The target is a bacterial addiction module antidote protein.

Target sequence: MNRDNLIKNTESYHDEFIASLKDPEEAYGYLQVALEEYQIDNHAEALLVALRNIADAQGGMTELARKTHLNRQNLYSILSKKGNPRLDTFGLILKGLGFKLTIEQGSSHVN

Starting nanobody binder, numbered sequentially along the chain: EVQLVESGGRLVRTGGSLRLSCAASGYTLQFYTIGWFRQAPGKEREVVAAIFPLISGTWYADSVKGRFTISRDNAKNTVYLQMNSLKPEDTAVYYCARARSSDNFTVDEDGYAYWGQGTQVTVSS

The predicted pose of the binder on its target:
Amino acid sequence: MNRDNLIKNTESYHDEFIASLKDPEEAYGYLQVALEEYQIDNHAEALLVALRNIADAQGGMTELARKTHLNRQNLYSILSKKGNPRLDTFGLILKGLGFKLTIEQGSSHVN
Amino acid sequence: EVQLVESGGRLVRTGGSLRLSCAASGYTLQFYTIGWFRQAPGKEREVVAAIFPLISGTWYADSVKGRFTISRDNAKNTVYLQMNSLKPEDTAVYYCARARSSDNFTVDEDGYAYWGQGTQVTVSS
């Protein structure tokens, strides 16, 4: 198994992955999975990466900055693996990406 | 919690074909890297194939390239491993596993968190 070769060759997979997120249903499912992971382990890294990837599919940080009226450089920092967005900033980012916050009752859904 | 259940392992002759299934309960497999691993008696568990989330990207170990095909059916929330031209060296317990995180595009075993219980594949001469 050649881990280094896979890592070096994933740029083309990354571009295809970003392209698949242009489908709103795919982006929604991807974000839902990242939120579920966050709720289990309390580590925001995968969630922040998911938000960044969805933003890249929608025109990048420049477009997200335009939609949210947030500073583009601050968005890069906020959505980095070490970022910790404030609740109001998180809500603005979700809105700019086309999502809204809702509450789902954990025991009431049929999957 | 995520549960993975492999099925389809059985005895087959050299040169034969077999399809393994990995079905999940819980939220969808399509957003994670899914790997098929195998462990022969007395050997370390090794990755044989992986399928990456949301894309058509797949990875195969050299020992199975051209013979095995990993695929995904999102409607059934199931990943398959089609195994053709089987050899005695393919005899092993086969496991499916889900990557720990949706941002992890990996073939390294330590990047996988959820494992099935395994299905035995035996290839006779």

All structures and binding effects described here come from computer predictions and have not been measured.

Q: What happens when the binder takes Tyr32Glu in CDR1 together with Trp59Met in CDR2?

A: Computed binding goes down. The binder's Tyr32 rests against target Val33 and Glu37 and hydrogen-bonds to the latter, while its Trp59 lies against target Met1. The mutant cannot be placed reliably. A glutamate might be repelled by target Glu37, but the effects of the two mutations cannot be separated. Neither is kept.

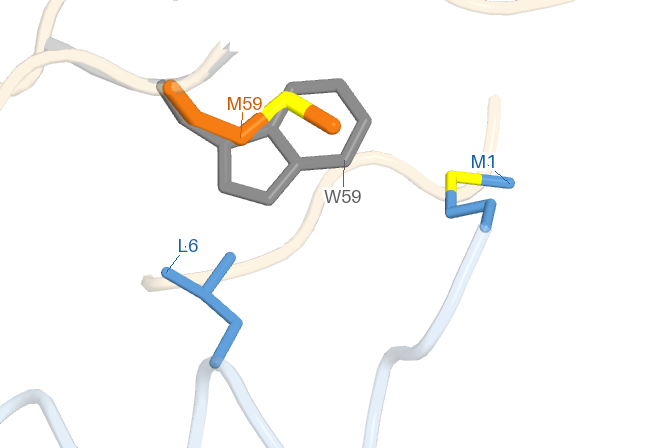
Trp59Met, laid onto the earlier design's pose near target Met1 and Leu6, with the old side chain gray, the new one orange and target residues blue. Only one of the repeated predictions is pictured each time, with dashes for its possible hydrogen bonds; the text goes by what most predictions agree on, which may be fewer bonds.

Q: How does Leu54His, in CDR2, fare?

A: This design is a poorer predicted binder than the start. The leucine sits in a largely nonpolar patch formed by target Phe17, Leu21, Glu26 and Tyr30. A rigid, more polar ring may fit badly there, although the histidine's own contacts are uncertain.

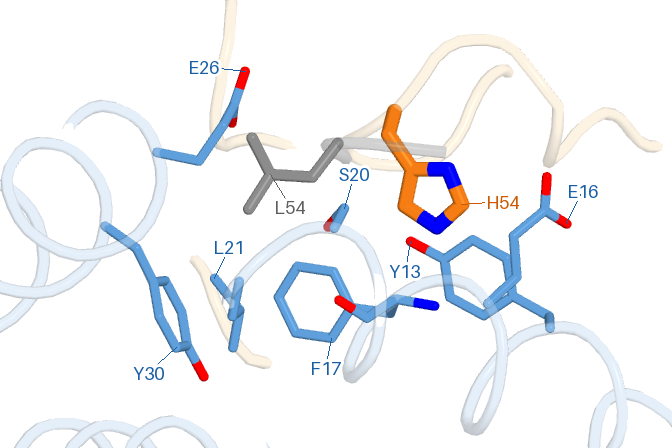
Leu54His with target Phe17, Leu21, Glu26 and Tyr30.

Q: What does Tyr27Asn do in CDR1?

A: It is disfavored by the calculation, so the tyrosine stays. That residue only grazes target Glu36, and the mutant has no dependable pose, so the contacts do not explain the loss.

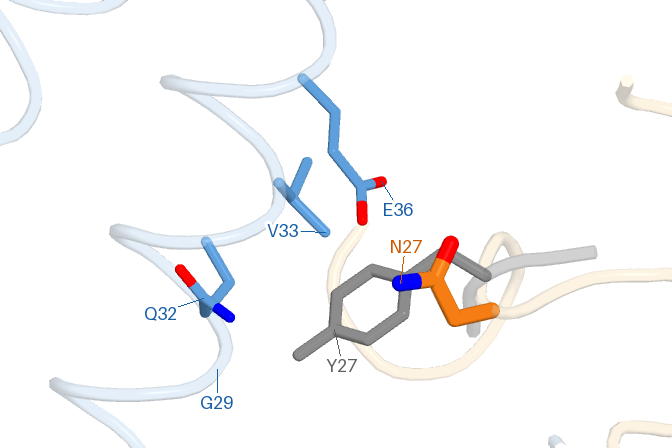
Tyr27Asn, laid onto the earlier design's pose beside target Val33 and Glu36.

Q: Does Gln30Arg, which adds a positive charge to CDR1, make a difference?

A: Predicted binding is about the same. The glutamine's hydrogen bond to target Glu26 becomes a salt bridge. Elsewhere, binder Phe105 gains a backbone hydrogen bond to target Thr10, and binder Leu54 loses touch with target Tyr30. These shifts may offset one another, and the starting design remains the best design so far.

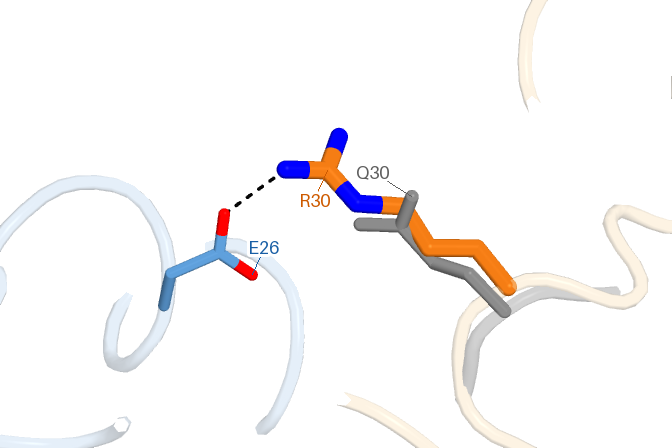
Gln30Arg next to target Glu26.

Q: What if Gln30Arg is paired with Leu54Arg?

A: The pair is predicted to bind more weakly and is dropped. No trustworthy pose emerges, but Gln30Arg alone is neutral, which points to Leu54Arg. A long, charged side chain plausibly suits the nonpolar surface of target Phe17 and Leu21 less well than leucine does.

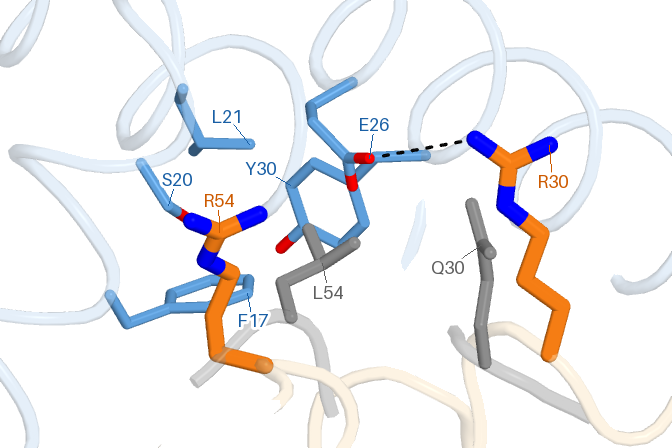
Leu54Arg and Gln30Arg with target Phe17, Leu21, Glu26 and Tyr30.

Q: What is the effect of Ser56Val in CDR2?

A: It is computed to be unfavorable, and the serine is retained. Serine has no consistent target partner in the starting design, and the valine's placement is uncertain, leaving no explanation in the contacts.

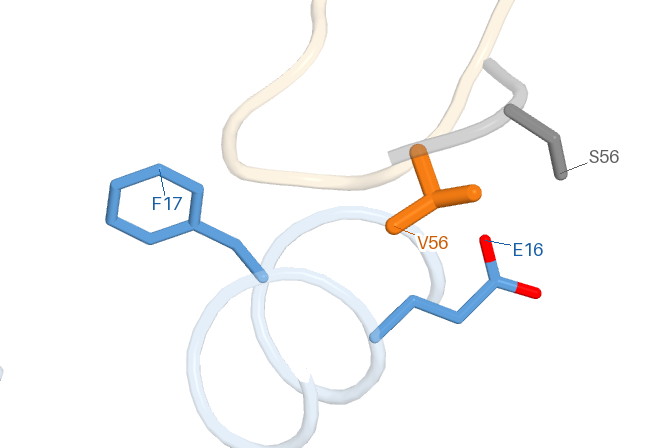
Ser56Val, laid onto the earlier design's pose near target Glu16 and Phe17.

Q: How does exchanging one ring for another with Phe52His, also in CDR2, turn out?

A: Computed binding falls below that of the start. The phenylalanine leans on target Tyr13, and the histidine design cannot be positioned with confidence. The contact may depend on a hydrophobic surface, which the more polar histidine supplies less well.

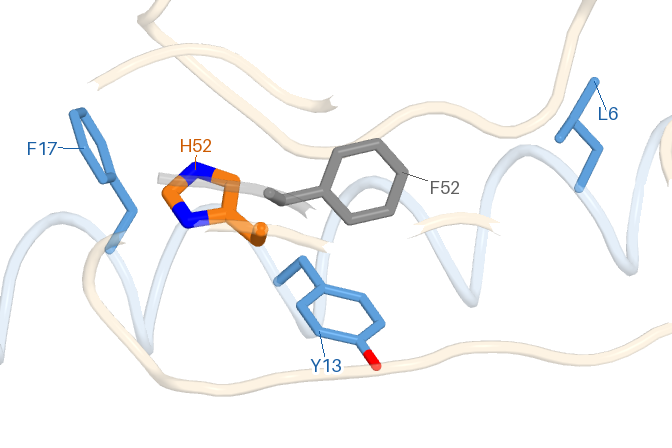
Phe52His with target Leu6, Tyr13 and Phe17.

Q: What comes of combining Tyr27Glu in CDR1 with Pro53Trp in CDR2?

A: The calculation disfavors the combination, and both are set aside. Binder Tyr27 just brushes target Glu36, while binder Pro53 sits against target Phe17. Glutamate could bring like charges together, and tryptophan could crowd the site or reshape the loop. With two mutations and no reliable pose, the cause stays open.

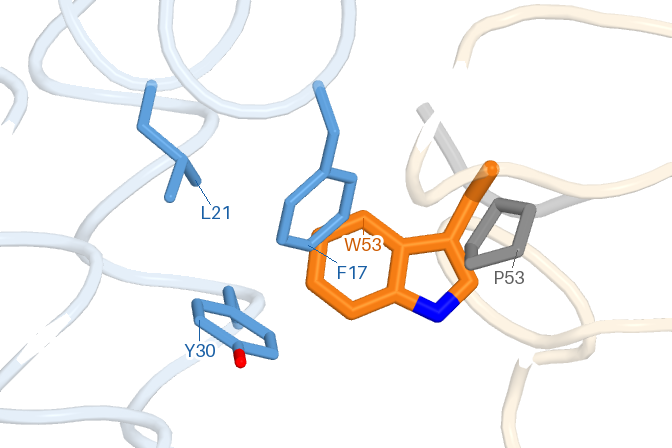
Pro53Trp, laid onto the earlier design's pose beside target Phe17, Leu21 and Tyr30.

Q: Back at binder position 54, what does Leu54Tyr do?

A: It gives a poorer predicted binder than the start. Tyrosine might seem a natural partner for target Phe17 and Tyr30, which the leucine touches, yet no convincing pose results. Taken with histidine and arginine, this suggests that large side chains with polar groups are hard to accommodate here.

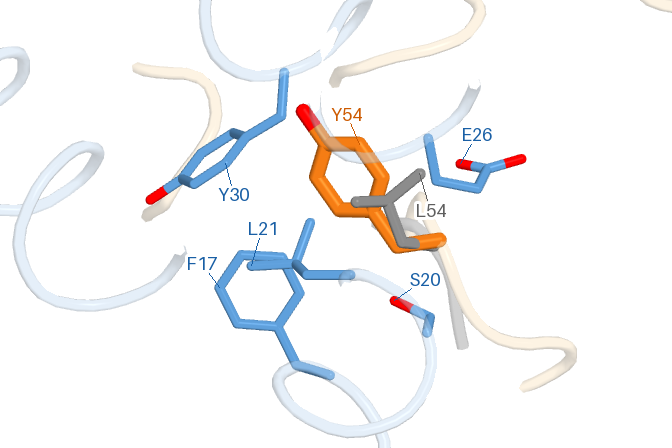
Leu54Tyr among target Phe17, Leu21, Glu26 and Tyr30.

Q: And Val107Met, in CDR3?

A: The design is predicted to bind more weakly, so valine stays. Valine makes a nonpolar contact with target Leu6. Methionine is also nonpolar, but it is longer and more flexible and may fit less neatly. Where it would sit is unresolved.

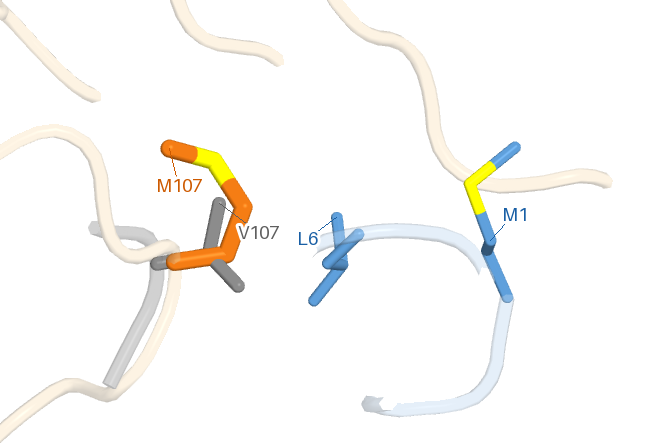
Val107Met near target Met1 and Leu6.

Q: What happens when Leu54Ala trims that CDR2 side chain to a methyl group?

A: Computed binding is essentially unchanged, and the start is still the best design so far. The pose is uncertain, but the result implies that the leucine's contacts with target Phe17, Leu21, Glu26 and Tyr30 are dispensable. A position can reject several substitutes without needing its original side chain.

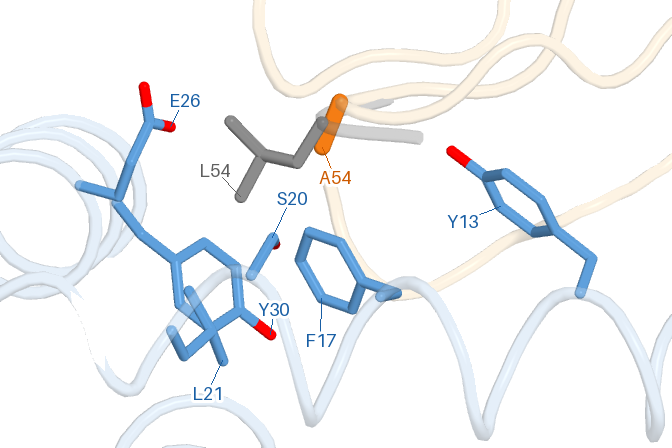
Leu54Ala with target Tyr13, Phe17, Leu21, Glu26 and Tyr30.

Q: How does Phe52Leu in CDR2 compare?

A: It comes out level with the start in predicted binding and is not adopted. Whether leucine takes over the contact with target Tyr13 is unclear, as the pose is unreliable. Since leucine is tolerated and histidine is not, nonpolar character seems to matter more here than an aromatic ring.

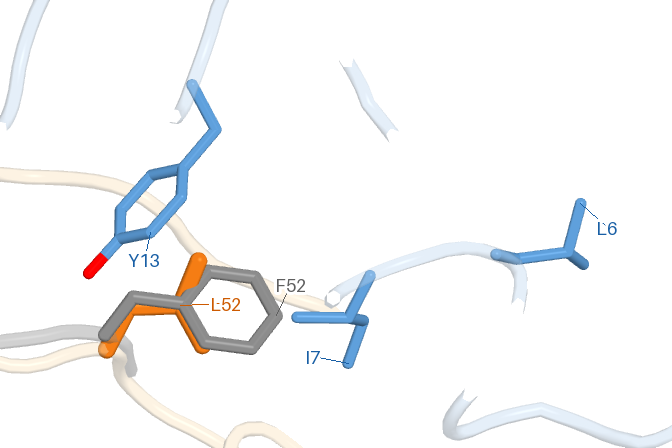
Phe52Leu beside target Leu6, Ile7 and Tyr13.

Q: What does Ser101Leu do in CDR3?

A: Computed binding goes up sharply, making this the best design so far. Serine scarcely reaches target Glu37 and Ala46, whereas leucine nestles against Tyr30, Val33, Ala34 and Ala46 on the target's helices. It probably fills a hydrophobic hollow that the small, polar serine leaves open.

The surrounding contacts adjust too. Binder Arg98 gains a salt bridge to target Glu37, and binder Ser102 trades its backbone hydrogen bond to that residue for contact with target Glu45 and Ala46. Binder Leu54 loses target Leu21 and Tyr30.

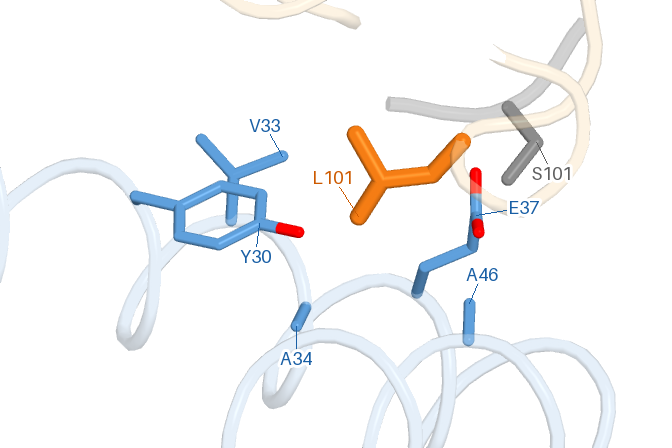
Ser101Leu with target Tyr30, Val33, Ala34, Glu37 and Ala46.

Q: With Leu101 in the binder, what do Gln30Arg and Leu54Ala do together?

A: The design is predicted to bind more tightly, and both mutations are carried forward. Binder Gln30, by now only skimming target Glu26, gives way to an arginine that forms a salt bridge with it. Binder Ala54 touches target Tyr13, where the leucine met target Phe17 and Ser20. Binder Ile55 loses its packing against target Tyr13 and Glu16, as does binder Phe105 against target Thr10.

Each mutation is neutral alone in the starting design, so the gain may reflect their pairing or the presence of Leu101. Neither can be credited separately.

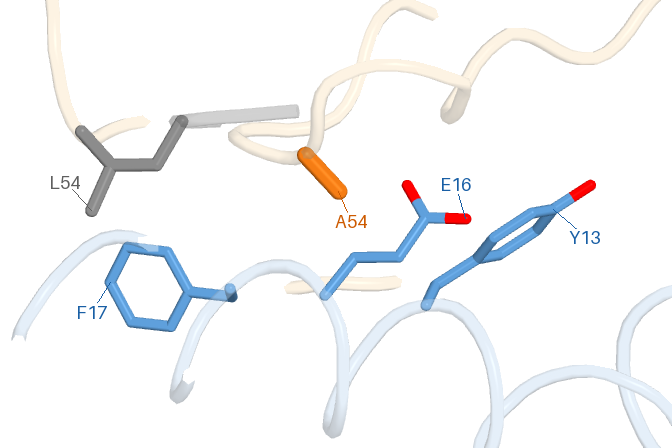
Leu54Ala near target Tyr13, Glu16 and Phe17, with the old binder laid onto the new pose.

Q: What follows from Asp108Tyr in CDR3?

A: Predicted binding holds steady, and the aspartate is kept. The mutation replaces a salt bridge to target Arg3 with a ring lying against target Arg3 and Leu6. Binder Phe52 shifts from target Leu6 to Thr10, and binder Ala54 picks up target Glu16. The new packing could be making up for the lost charge pair, or neither may matter much.

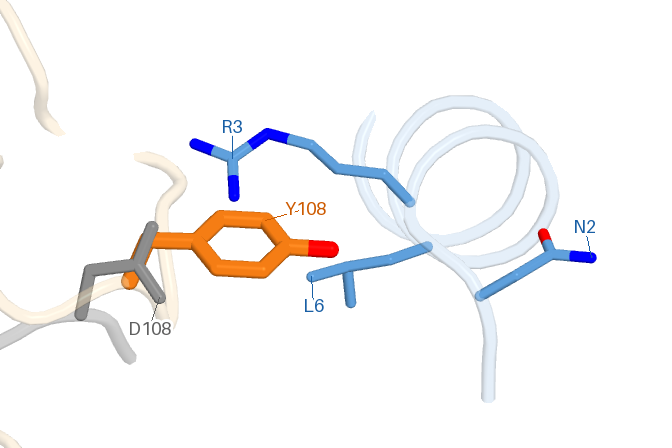
Asp108Tyr with target Asn2, Arg3 and Leu6.

Q: What if Asp108Gly removes that side chain altogether?

A: The calculation again shows no real preference, so the best design so far stands. Glycine makes no lasting target contact. Binder Phe52 and Ala54 shift as they do with tyrosine, and binder Phe105 gains a backbone hydrogen bond to target Thr10. The salt bridge to target Arg3 appears to contribute little, as is common for charge pairs exposed to water.

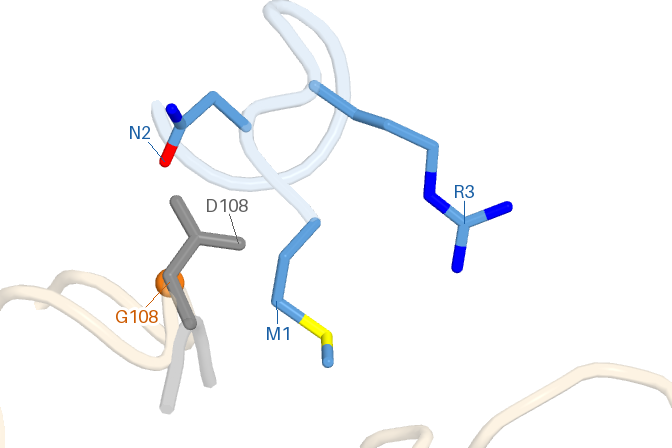
Asp108Gly beside target Met1, Asn2 and Arg3.

Q: How do Tyr32Trp in CDR1 and Asp108Glu in CDR3 fare as a pair?

A: They are computed to be unfavorable and are left behind. Glutamate preserves the salt bridge to target Arg3, and tryptophan touches target Val33 and Glu37, where tyrosine now touches only Val33. The tolerance of binder position 108 casts suspicion on the bulky tryptophan, but this design does not isolate it.

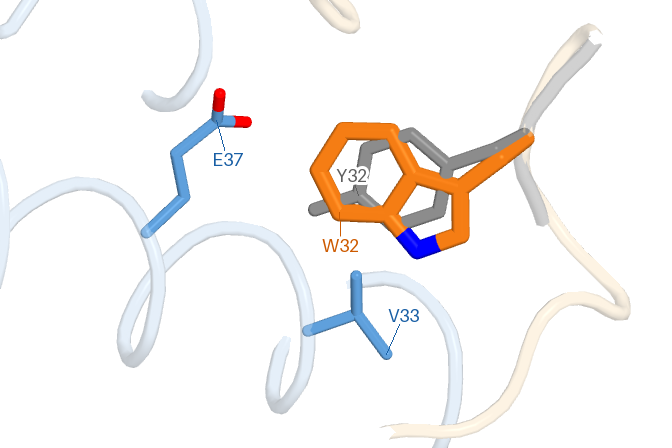
Tyr32Trp with target Val33 and Glu37.

Q: What does Tyr32Ala do on its own?

A: It is favored by the calculation and becomes the best design so far. Alanine gives up the contact with target Val33 and finds no steady replacement. However, binder Thr28 gains backbone and side-chain hydrogen bonds to target Glu36, and Val2 of the binder's framework meets target Ile40. Binder Phe52 loses target Leu6, and binder Leu101 loses target Tyr30. Removing the ring may let neighboring residues settle closer to the target helix.

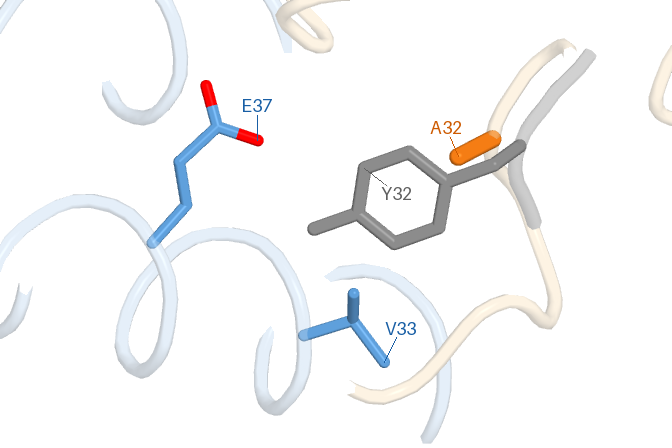
Tyr32Ala next to target Val33 and Glu37.

Q: What is the result of Leu101His with Phe105Leu, both in CDR3?

A: This is a far poorer predicted binder, and neither mutation is kept. Binder His101 loses target Val33 but touches target Tyr30 and adds hydrogen bonds to target Glu37 and the backbone of target Ala46. Binder Leu105 retains target Tyr13 and His14 but exchanges Phe17 for Thr10.

Binder Asp62 and Arg100 gain polar links to target Asn2 and Asp41, respectively. Meanwhile, binder Val2 loses target Ile40, and binder Thr28 loses target Val33 and its backbone bond to target Glu36. Burying a polar ring, losing an aromatic contact, or both may outweigh the added bonds.

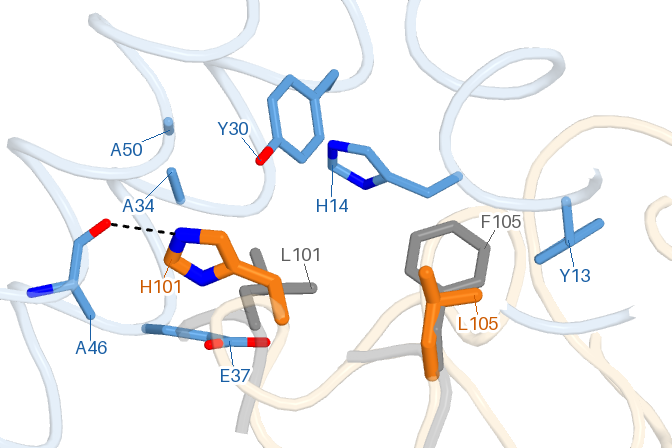
Leu101His and Phe105Leu with target Tyr13, His14, Tyr30, Ala34, Glu37 and Ala46.

The best design overall carries Gln30Arg, Tyr32Ala, Leu54Ala and Ser101Leu. It has a confidently modelled interface and is predicted to bind far more tightly than the start.

Final sequence: EVQLVESGGRLVRTGGSLRLSCAASGYTLRFATIGWFRQAPGKEREVVAAIFPAISGTWYADSVKGRFTISRDNAKNTVYLQMNSLKPEDTAVYYCARARLSDNFTVDEDGYAYWGQGTQVTVSS

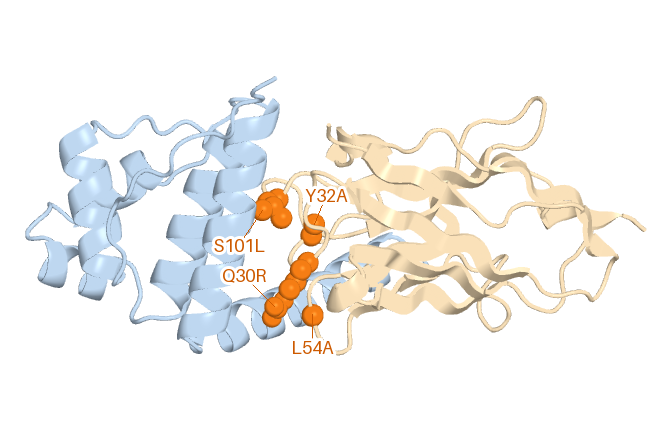
The whole final complex, with the target pale blue, the binder pale orange and the side chains that differ from the start as orange spheres.

Against this target, the predictions favor nonpolar side chains fitted to its helices. The clearest case is leucine at binder position 101, against target Val33, Ala34, Glu37 and Ala46. The binder's Phe31, Pro53 and Phe105 gather around target Phe17, a hydrophobic residue at binder position 52 meets target Tyr13, and binder Trp59 and Val107 cover target Leu6.

Around this core, the favored design pairs the target's acidic residues with charged or hydrogen-bonding partners: binder Arg30 with target Glu26, Arg98 with target Glu37, Thr28 with target Glu36, and Ser56 with target Glu16. Alanine suits binder positions 32 and 54, while position 108 is permissive.

The predictions argue against large polar or charged side chains at binder position 54, histidine at 52, asparagine in place of Tyr27, valine at 56 and methionine at 107. Glutamate or tryptophan at 32, tryptophan at 53, histidine at 101 and leucine at 105 are suspect, although each is tested only alongside another mutation. Overall, the calculations appear to reward a good fit more than extra bulk or additional polar contacts.